Fitting a nanobody to a BrnT family toxin

A binder for this site on a BrnT family toxin has two kinds of chemistry to satisfy. The target's strands carry hydrophobic side chains right beside arginines, and the neighboring loops and helices add charges of both signs. Covering the greasy parts without stranding a charge away from water takes a close match in both shape and polarity.

The target sequence: MFFEWDEGKNQSNIRKHGIDFADVPDMFNHPMLIRRDEDVECAEERWVSLGWLKALIGVVVYTERRGEVIRIISARKATKREARYYDQIIEN

The starting nanobody, 124 residues long: EVQLVESGGGLVKPGGSLRLSCAASGFTISSYYMAWFRQAPGKEREFVSAIGLFDITDYADSVKGRFTISRDNAKNSLYLQMNSLRAEDTAVYYCAAAPENVDDFESPANAKYWGQGTLVTVSS

This is the structural model for those sequences.
């Protein structure tokens, strides 16, 4: 499993959300709640995941590419409600 | 053109029930945090309930246990089931949509789209 992203988008994400895409790969080593992003008009399917993002619960949008490459699109801190939901489903 | 249209408001006695509907067009509600707000005469618009990512729901303390938010993505519609209504629930109820990446969608300032409102009156 390989990870890639646009560094310009990463710098914007750090400014907006305080999350560096370089920290996202570790989330894939922990349980995740995943859904398809149905509002995306694009040639590639997008996925939304809720999971451990280092020391917090985060929400990551990504696409899957040929050769098992994960392209990270955005990452943000989960809201209090989203983090509580994760705890209820995964840690119970 | 984006449009949110509320319906189902009316006059009801205390202890009664109403079901509000909000039909959305011009965008897909499954990708937004959808919310209900209300505004009583002379008061500020206040948060009632929201439904977001993974259908995670939230409620203002004043309505918790009495109101249930839901949505039907196939019909692109949002609902609010209101039970055990009280006089203090009298207000114009608004459907609202906020982008998924808003940290505090309980604030009216974070909503991108608003409906026109539907009046709920709870009176003897």
């Amino acid at each position: 499993m390989f990870f890639e992203w646009d560094e310009g988008k990463n710098q914007s994400n750090i400014r907006k959300h305080g999350i560096d895409f370089a920290d996202v790969p570790d989330m894939f080593n922990h349980p995740m709640l995943i859904r398809r992003d149905e509002d995306v008009e694009c040639a590639e399917e997008r996925w939304v995941s809720l999971g451990w993002l280092k020391a917090l619960i985060g929400v990551v949008v990504y696409t899957e590419r040929r050769g098992e490459v994960i392209r990270i699109i955005s990452a943000r801190k989960a809201t209090k409600r989203e983090a509580r939901y994760y705890d209820q489903i995964i840690e119970n | 053109e984006v449009q949110l249209v509320e319906s189902g408001g009316g006059l009801v006695k205390p202890g009664g029930s109403l079901r509000l509907s909000c039909a959305a067009s011009g965008f897909t509600i499954s990708s937004y945090y959808m919310a209900w707000f209300r505004q009583a005469p002379g008061k500020e618009r206040e948060f009632v309930s929201a439904i977001g990512l993974f259908d995670i729901t939230d409620y203002a303390d004043s309505v918790k246990g009495r109101f249930t938010i839901s949505r039907d993505n196939a019909k692109n519609s949002l609902y609010l089931q209101m039970n055990s209504l009280r006089a203090e629930d009298t207000a114009v109820y608004y459907c609202a949509a906020a982008p998924e990446n808003v940290d505090d969608f309980e604030s009216p300032a974070n909503a991108k789209y608003w409906g026109q409102g539907t009046l709920v009156t709870v009176s003897s």

Residues are numbered sequentially along each chain, not by an antibody scheme. All structures and binding outcomes here are computed predictions, with no laboratory measurement behind them. Each mutant is made from the running best, which begins as the starting nanobody.

Is there any binding benefit from Asn101 to Met, in the binder's CDR3 loop? Yes, a large predicted benefit. Asparagine only grazes the target's His17 and Arg76. Methionine lies against target strand residues Val59, Val61, Ser74, Ala75 and Arg76, and its backbone hydrogen bonds to His17. Its long, flexible side chain probably fills a hydrophobic patch that asparagine cannot. The binder's Asp103 also gains a hydrogen bond to the target's His17, while binder residues Phe105 and Glu106 let go of the target's Arg81. This mutant becomes the running best.

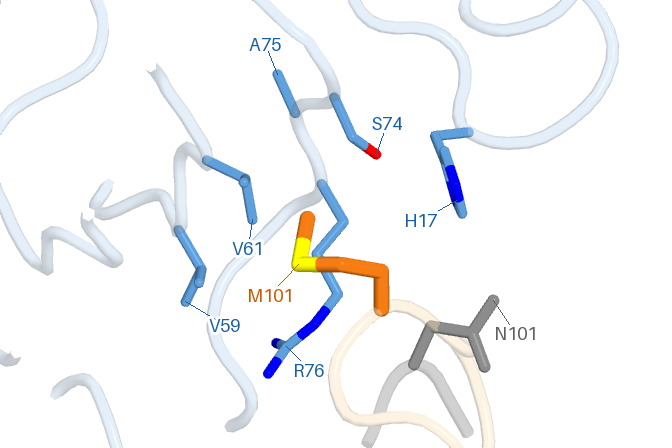
Asn101 to Met among target residues His17, Val59, Val61, Ser74, Ala75 and Arg76, with the old side chain gray, the new one orange and the target blue. Dashes in these pictures mark polar contacts in a single prediction; the discussion ignores those that don't recur across predictions.

Which binds more strongly, the running best or a mutant with Ile56 to Asn in CDR2? The running best, by a wide predicted margin. Isoleucine rests against the target's helix at Arg81, Glu82 and Tyr85, whereas the mutant cannot be placed reliably on the target. The two side chains are similar in size, so the loss of nonpolar surface is a likely cause.

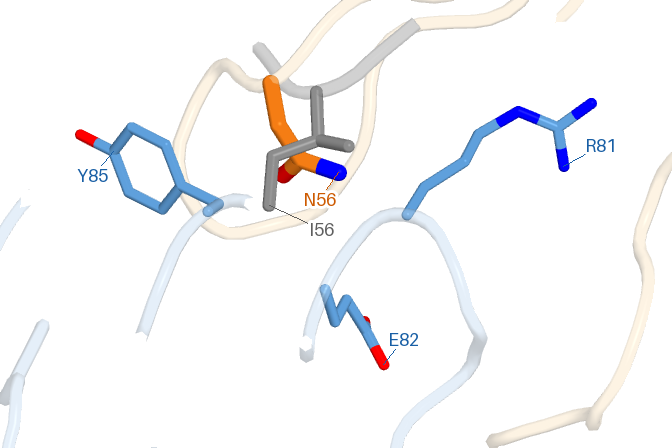
Ile56 to Asn beside target residues Arg81, Glu82 and Tyr85.

Would Phe105 to Gln, in CDR3, bind less well than the running best? Yes, it is predicted to. The ring leans on the target's Arg76 and Thr79, while glutamine finds no lasting partner. The binder's Glu100 and Met101 also lose contacts, suggesting that the ring helps position the loop.

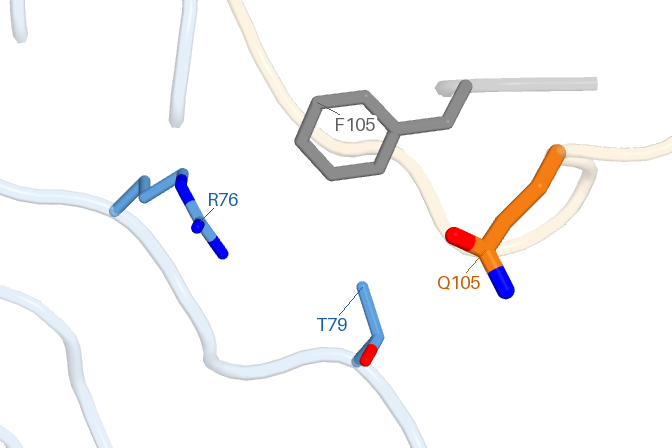
Phe105 to Gln beside target residues Arg76 and Thr79.

Do Glu100 to Leu and Asp103 to Glu, both in CDR3, make the binder less effective? No, it is predicted to be more effective. Leucine gives up a salt bridge to the target's Arg35 but keeps the backbone hydrogen bond to Arg76. Glu103, one carbon longer than aspartate, still holds the target's His17 and now reaches Arg76 as well. Neither mutation is tested alone, and both join the running best.

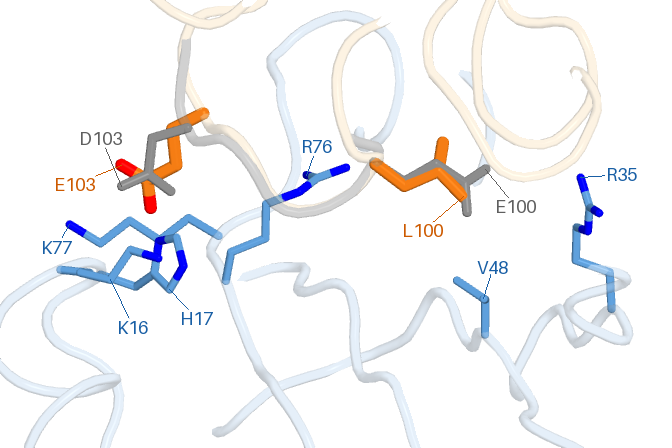
Glu100 to Leu and Asp103 to Glu near target residues His17, Arg35 and Arg76.

Does combining Ser30 to Thr, Tyr33 to Gln, Ile56 to His and Glu103 to Thr enhance affinity? No, predicted affinity is sharply diminished. Position 30 keeps its backbone hydrogen bond to the target's Arg35. However, positions 33 and 103 lose their hydrogen bonds to the target's Glu82 and His17, respectively, and position 56 loses its contact with the target's Tyr85. Any of these losses could contribute.

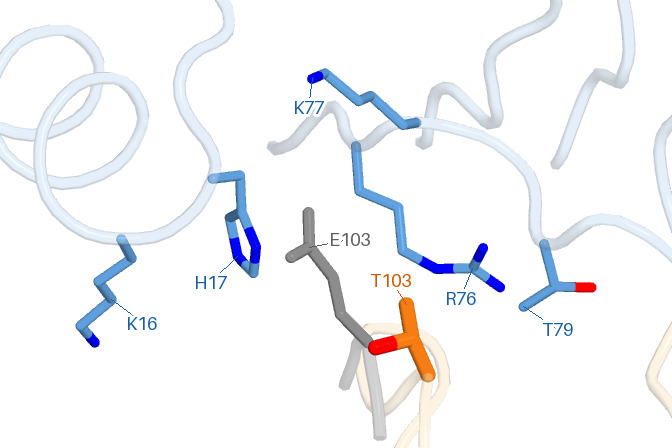
Glu103 to Thr near target residues His17, Arg76 and Thr79.

Is anything gained from Gly26 to His, Phe54 to Glu, Thr57 to Tyr and Val102 to Asp? No, the set is a large predicted liability. In CDR2, Phe54 nestles among the target's Leu33, Ile34, Arg35, Leu50 and Tyr85, and glutamate retains only Tyr85. New hydrogen bonds, including one from the Tyr57 backbone to the target's Arg81, do not compensate. Putting a charge against this greasy patch is the likeliest problem.

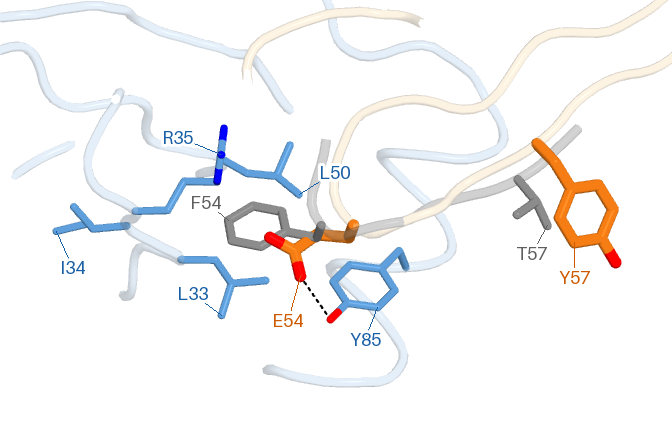
Phe54 to Glu and Thr57 to Tyr, with target residues Leu33, Ile34, Arg35, Leu50 and Tyr85.

How does a mutant with Tyr33 to Leu, Asp58 to Asn, Met101 to Asp and Glu103 to Asp rank against the running best? The running best is predicted to bind more strongly. The hydrogen bonds to the target's Glu82 and His17 disappear, and position 58 trades its salt bridge with the target's Arg81 for a hydrogen bond. Short, charged Asp101 also leaves the strand patch that methionine covers.

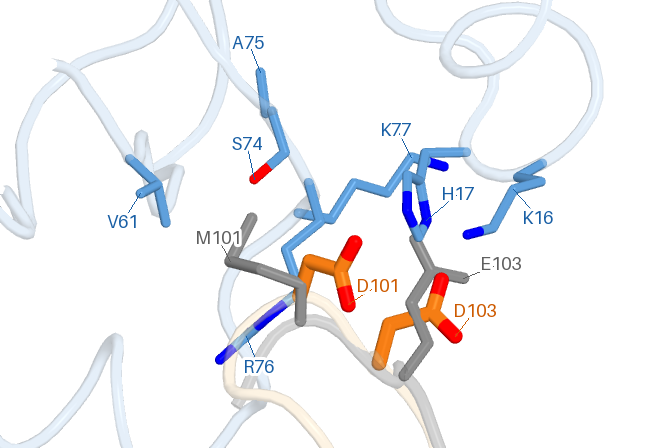
Met101 to Asp and Glu103 to Asp near target residues His17, Val61, Ser74 and Arg76.

Would Tyr32 to Phe, Tyr33 to Phe, Phe54 to Asp and Asp58 to Phe weaken binding? Yes, greatly in the prediction, which yields no dependable bound arrangement. The mutations remove the groups that bond with the target's Glu82 and Arg81, along with the ring at binder position 54. Phenylalanines elsewhere apparently cannot make up for them.

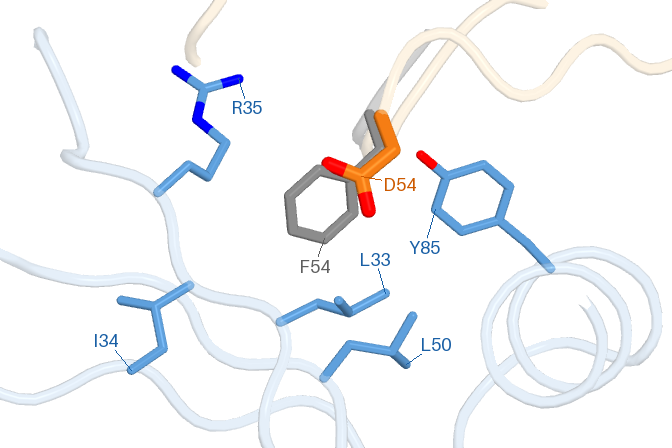
Phe54 to Asp laid onto the earlier design's pose, with target residues Leu33, Ile34, Arg35, Leu50 and Tyr85.

Do Thr28 to Ala, Pro99 to Ser, Val102 to Thr and Ala111 to Tyr leave the binder less effective? No, it is modelled as about equally effective. Ala28 loses a hydrogen bond to the backbone of the target's Glu38 but still touches that residue. Position 102 stays marginal, and positions 99 and 111 stay off the interface. The running best is unchanged.

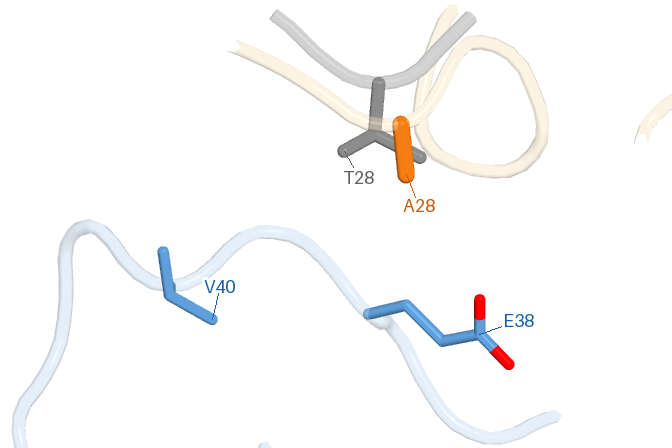
Thr28 to Ala beside target residues Glu38 and Val40.

Does Ser31 to Lys, in CDR1, enhance affinity? No, computed affinity falls. Serine hydrogen bonds to the target's Asp37 and to the backbone of Glu38 and Asp39. Lysine exchanges those bonds for a salt bridge with Asp39. This acidic loop seems better served by a small, well-placed hydroxyl than by an opposite charge on a long chain.

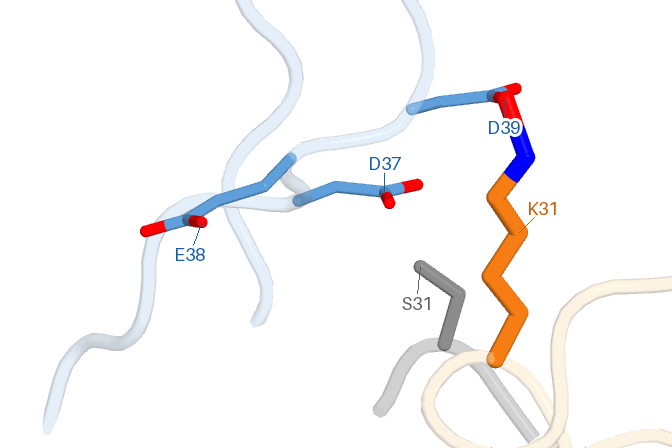
Ser31 to Lys beside target residues Asp37, Glu38 and Asp39.

Is there a benefit from Met101 to Asp, Val102 to Thr, Phe105 to Tyr and Ser107 to Asp? None, as together they are a predicted liability. Aspartate again abandons the target's Val59, Val61 and Ala75. The other three positions make little or no contact before or after, so the missing methionine is the main suspect.

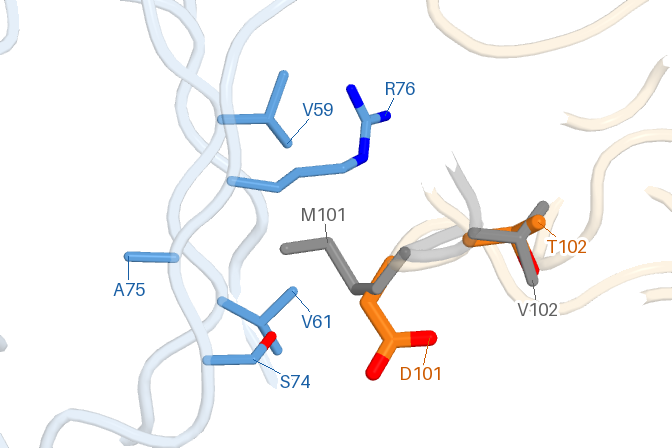
Met101 to Asp and Val102 to Thr near target residues Val59, Val61, Ala75 and Arg76.

Which holds the target more strongly, the running best or a mutant with Ser31 to Glu and Glu103 to Met? The prediction favors the running best. Glu31 gains a salt bridge to the target's Arg35 but puts a negative charge near Asp37, serine's former partner. Met103 touches the target's Lys77 in place of His17 and Arg76. Both the repulsion and the lost hydrogen bonds may matter.

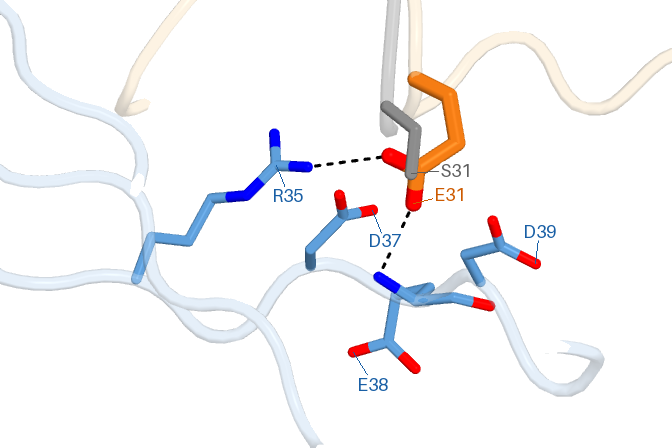
Ser31 to Glu beside target residues Arg35, Asp37, Glu38 and Asp39.

Would a mutant with Thr28 to Asn, Met101 to Gln, Glu103 to Gln and Phe105 to Thr bind less well? Yes, it is expected to bind far less well. Asn28 preserves the contacts with the target's Glu38, but Gln101 comes off the strand patch and Gln103 loses the target's His17. Each glutamine is about as long as the residue it replaces, which suggests that reach alone is not enough.

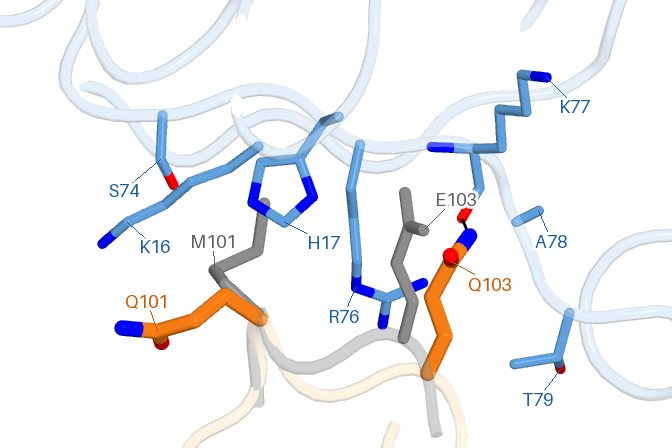
Met101 to Gln and Glu103 to Gln near target residues His17, Ser74, Arg76 and Lys77.

Do Thr28 to Ala, Tyr33 to Phe, Val102 to Thr and Phe105 to Tyr render the binder less effective? No, predicted binding improves. Tyr105 settles against the target's Thr79, which phenylalanine by now only brushes. Yet Ala28 and Phe33 give up hydrogen bonds to the target's Glu38 and Glu82, and Thr102 remains peripheral, so the contacts do not fully explain the gain. All four mutations enter the running best.

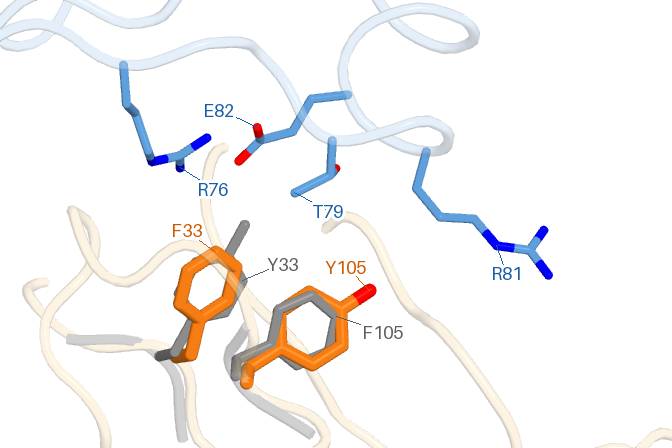
Tyr33 to Phe and Phe105 to Tyr near target residues Arg76, Thr79, Arg81 and Glu82.

Is affinity enhanced by Ser30 to Gly, Ile56 to Leu, Leu100 to Lys and Tyr105 to Arg? No, modelled affinity drops steeply. Leu56 keeps isoleucine's partners, and Lys100 adds a salt bridge to the target's Asp37. But Gly30 loses the backbone hydrogen bond to the target's Arg35, and Arg105 loosens from the target's Thr79. Extra positive charge may also suit this arginine-rich surface poorly.

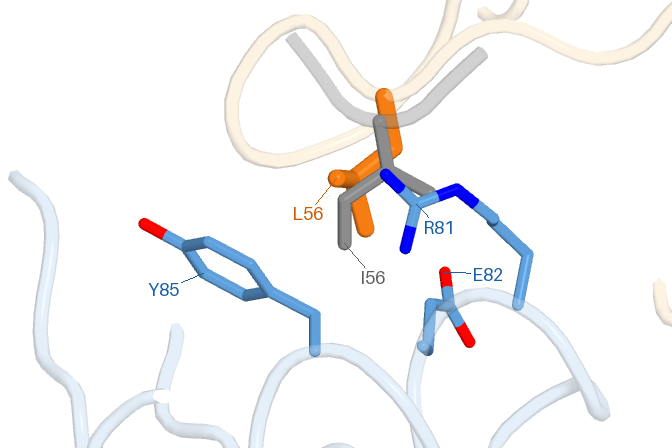
Ile56 to Leu beside target residues Arg81, Glu82 and Tyr85.

Does binding benefit from Ser31 to Tyr and Phe54 to Gln? No, the pair is a severe predicted liability, with no trustworthy model of the complex. Tyrosine may be too bulky for serine's place by the target's Asp37 and Asp39, and glutamine is probably too polar for the patch around the target's Leu33 and Leu50.

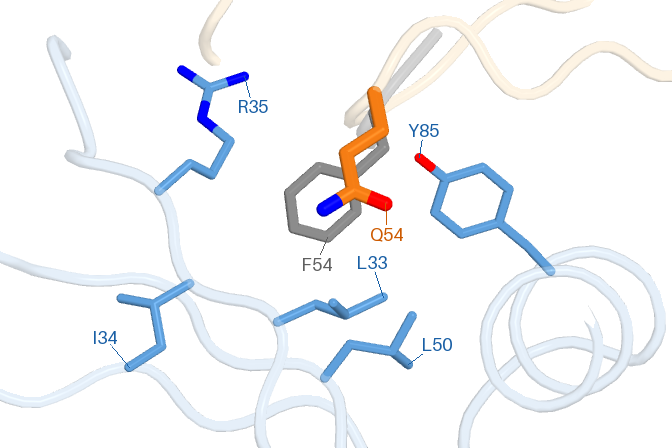
Phe54 to Gln laid onto the earlier design's pose, with target residues Leu33, Ile34, Arg35, Leu50 and Tyr85.

Which is stronger, the running best or its Ile29 to Val mutant? Neither, as their predicted binding is about the same. This CDR1 position has no persistent target contact with either side chain, so trimming one carbon plausibly changes little. Isoleucine stays.

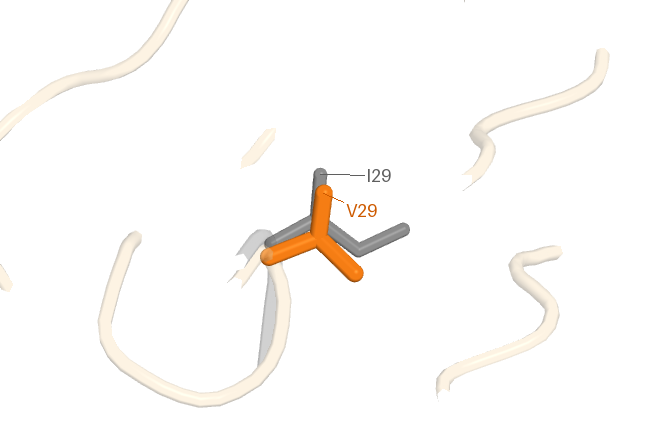
Ile29 to Val, with no target residue close enough to draw.

Would Ser30 to Pro, Tyr32 to Lys, Leu53 to Val and Glu103 to Ser give poorer binding? Yes, much poorer by prediction. In CDR2, Leu53 presses against the target's Arg35, Val48 and Val59, while the shorter valine only skims the surface. Ser103 loses the target's His17, and the binder's Ser31 loses its bond to the target's Asp37. With all three loops affected, no single mutation can be blamed.

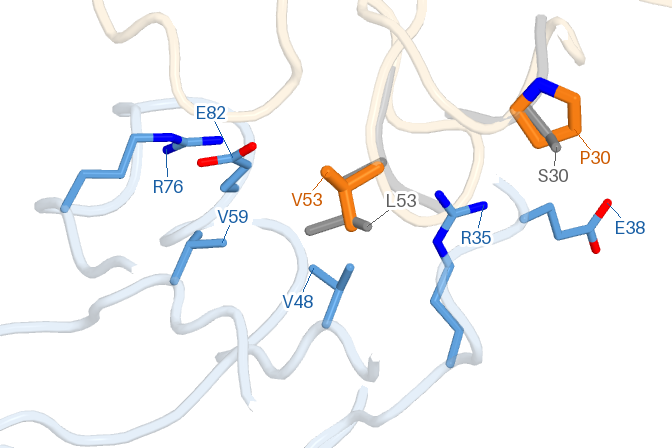
Leu53 to Val and Ser30 to Pro near target residues Arg35, Glu38, Val48 and Val59.

Does a mutant with Phe54 to Ile and Ile56 to Val show enhanced affinity? No, predicted affinity is greatly diminished, and its position on the target is uncertain. The original pair spans the target's strands and helix, both touching its Tyr85. The replacements are still hydrophobic but smaller, so size and shape appear to matter too.

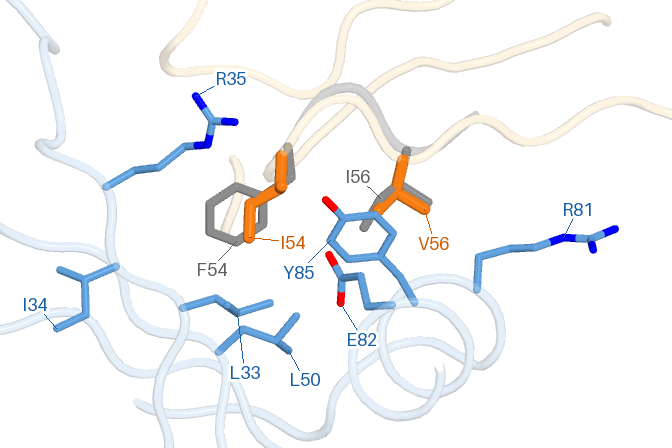
Phe54 to Ile and Ile56 to Val laid onto the earlier design's pose, with target residues Leu33, Leu50, Arg81, Glu82 and Tyr85.

The best design overall carries Thr28 to Ala, Tyr33 to Phe, Glu100 to Leu, Asn101 to Met, Val102 to Thr, Asp103 to Glu and Phe105 to Tyr. It is predicted to bind far better than the start, with a confidently modelled interface.

Its sequence: EVQLVESGGGLVKPGGSLRLSCAASGFAISSYFMAWFRQAPGKEREFVSAIGLFDITDYADSVKGRFTISRDNAKNSLYLQMNSLRAEDTAVYYCAAAPLMTEDYESPANAKYWGQGTLVTVSS

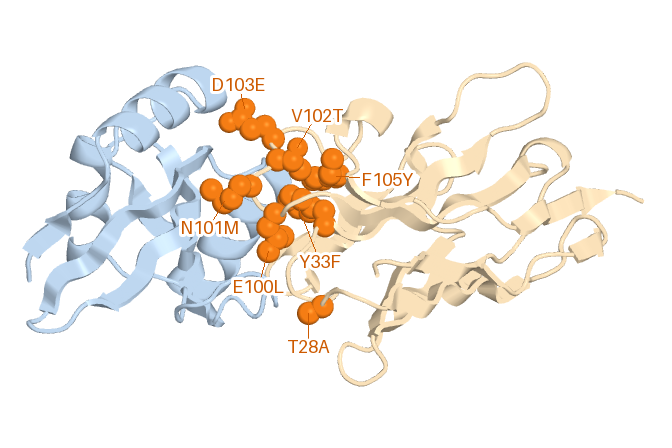
The final complex, with the target pale blue, the binder pale orange and side chains that differ from the start as orange spheres.

For this target, the predictions favor a hydrophobic center with a polar rim. On the binder, Met101 covers the strand patch at the target's Val59, Val61 and Ala75, and it is the only gain traced to a single mutation. Leu53, Phe54 and Ile56 extend that nonpolar cover across the strands and onto the helix. Every mutant lacking the Phe54 ring fares far worse, although each carries other changes too.

At the rim, the predictions favor a small hydrogen bonding residue at binder position 31 for the target's acidic loop, aspartate at 58 for its Arg81, glutamate at 103 for its His17 and an aromatic ring at 105 near its Thr79. The evidence for 58 and 103 comes only from combined mutations. Binder positions 30 and 100 contribute through their backbones, while 28, 29 and 102 tolerate modest changes. The changes to avoid are shrinking the central side chains, making them polar or charged, and giving up well-placed hydrogen bonds just to add a salt bridge.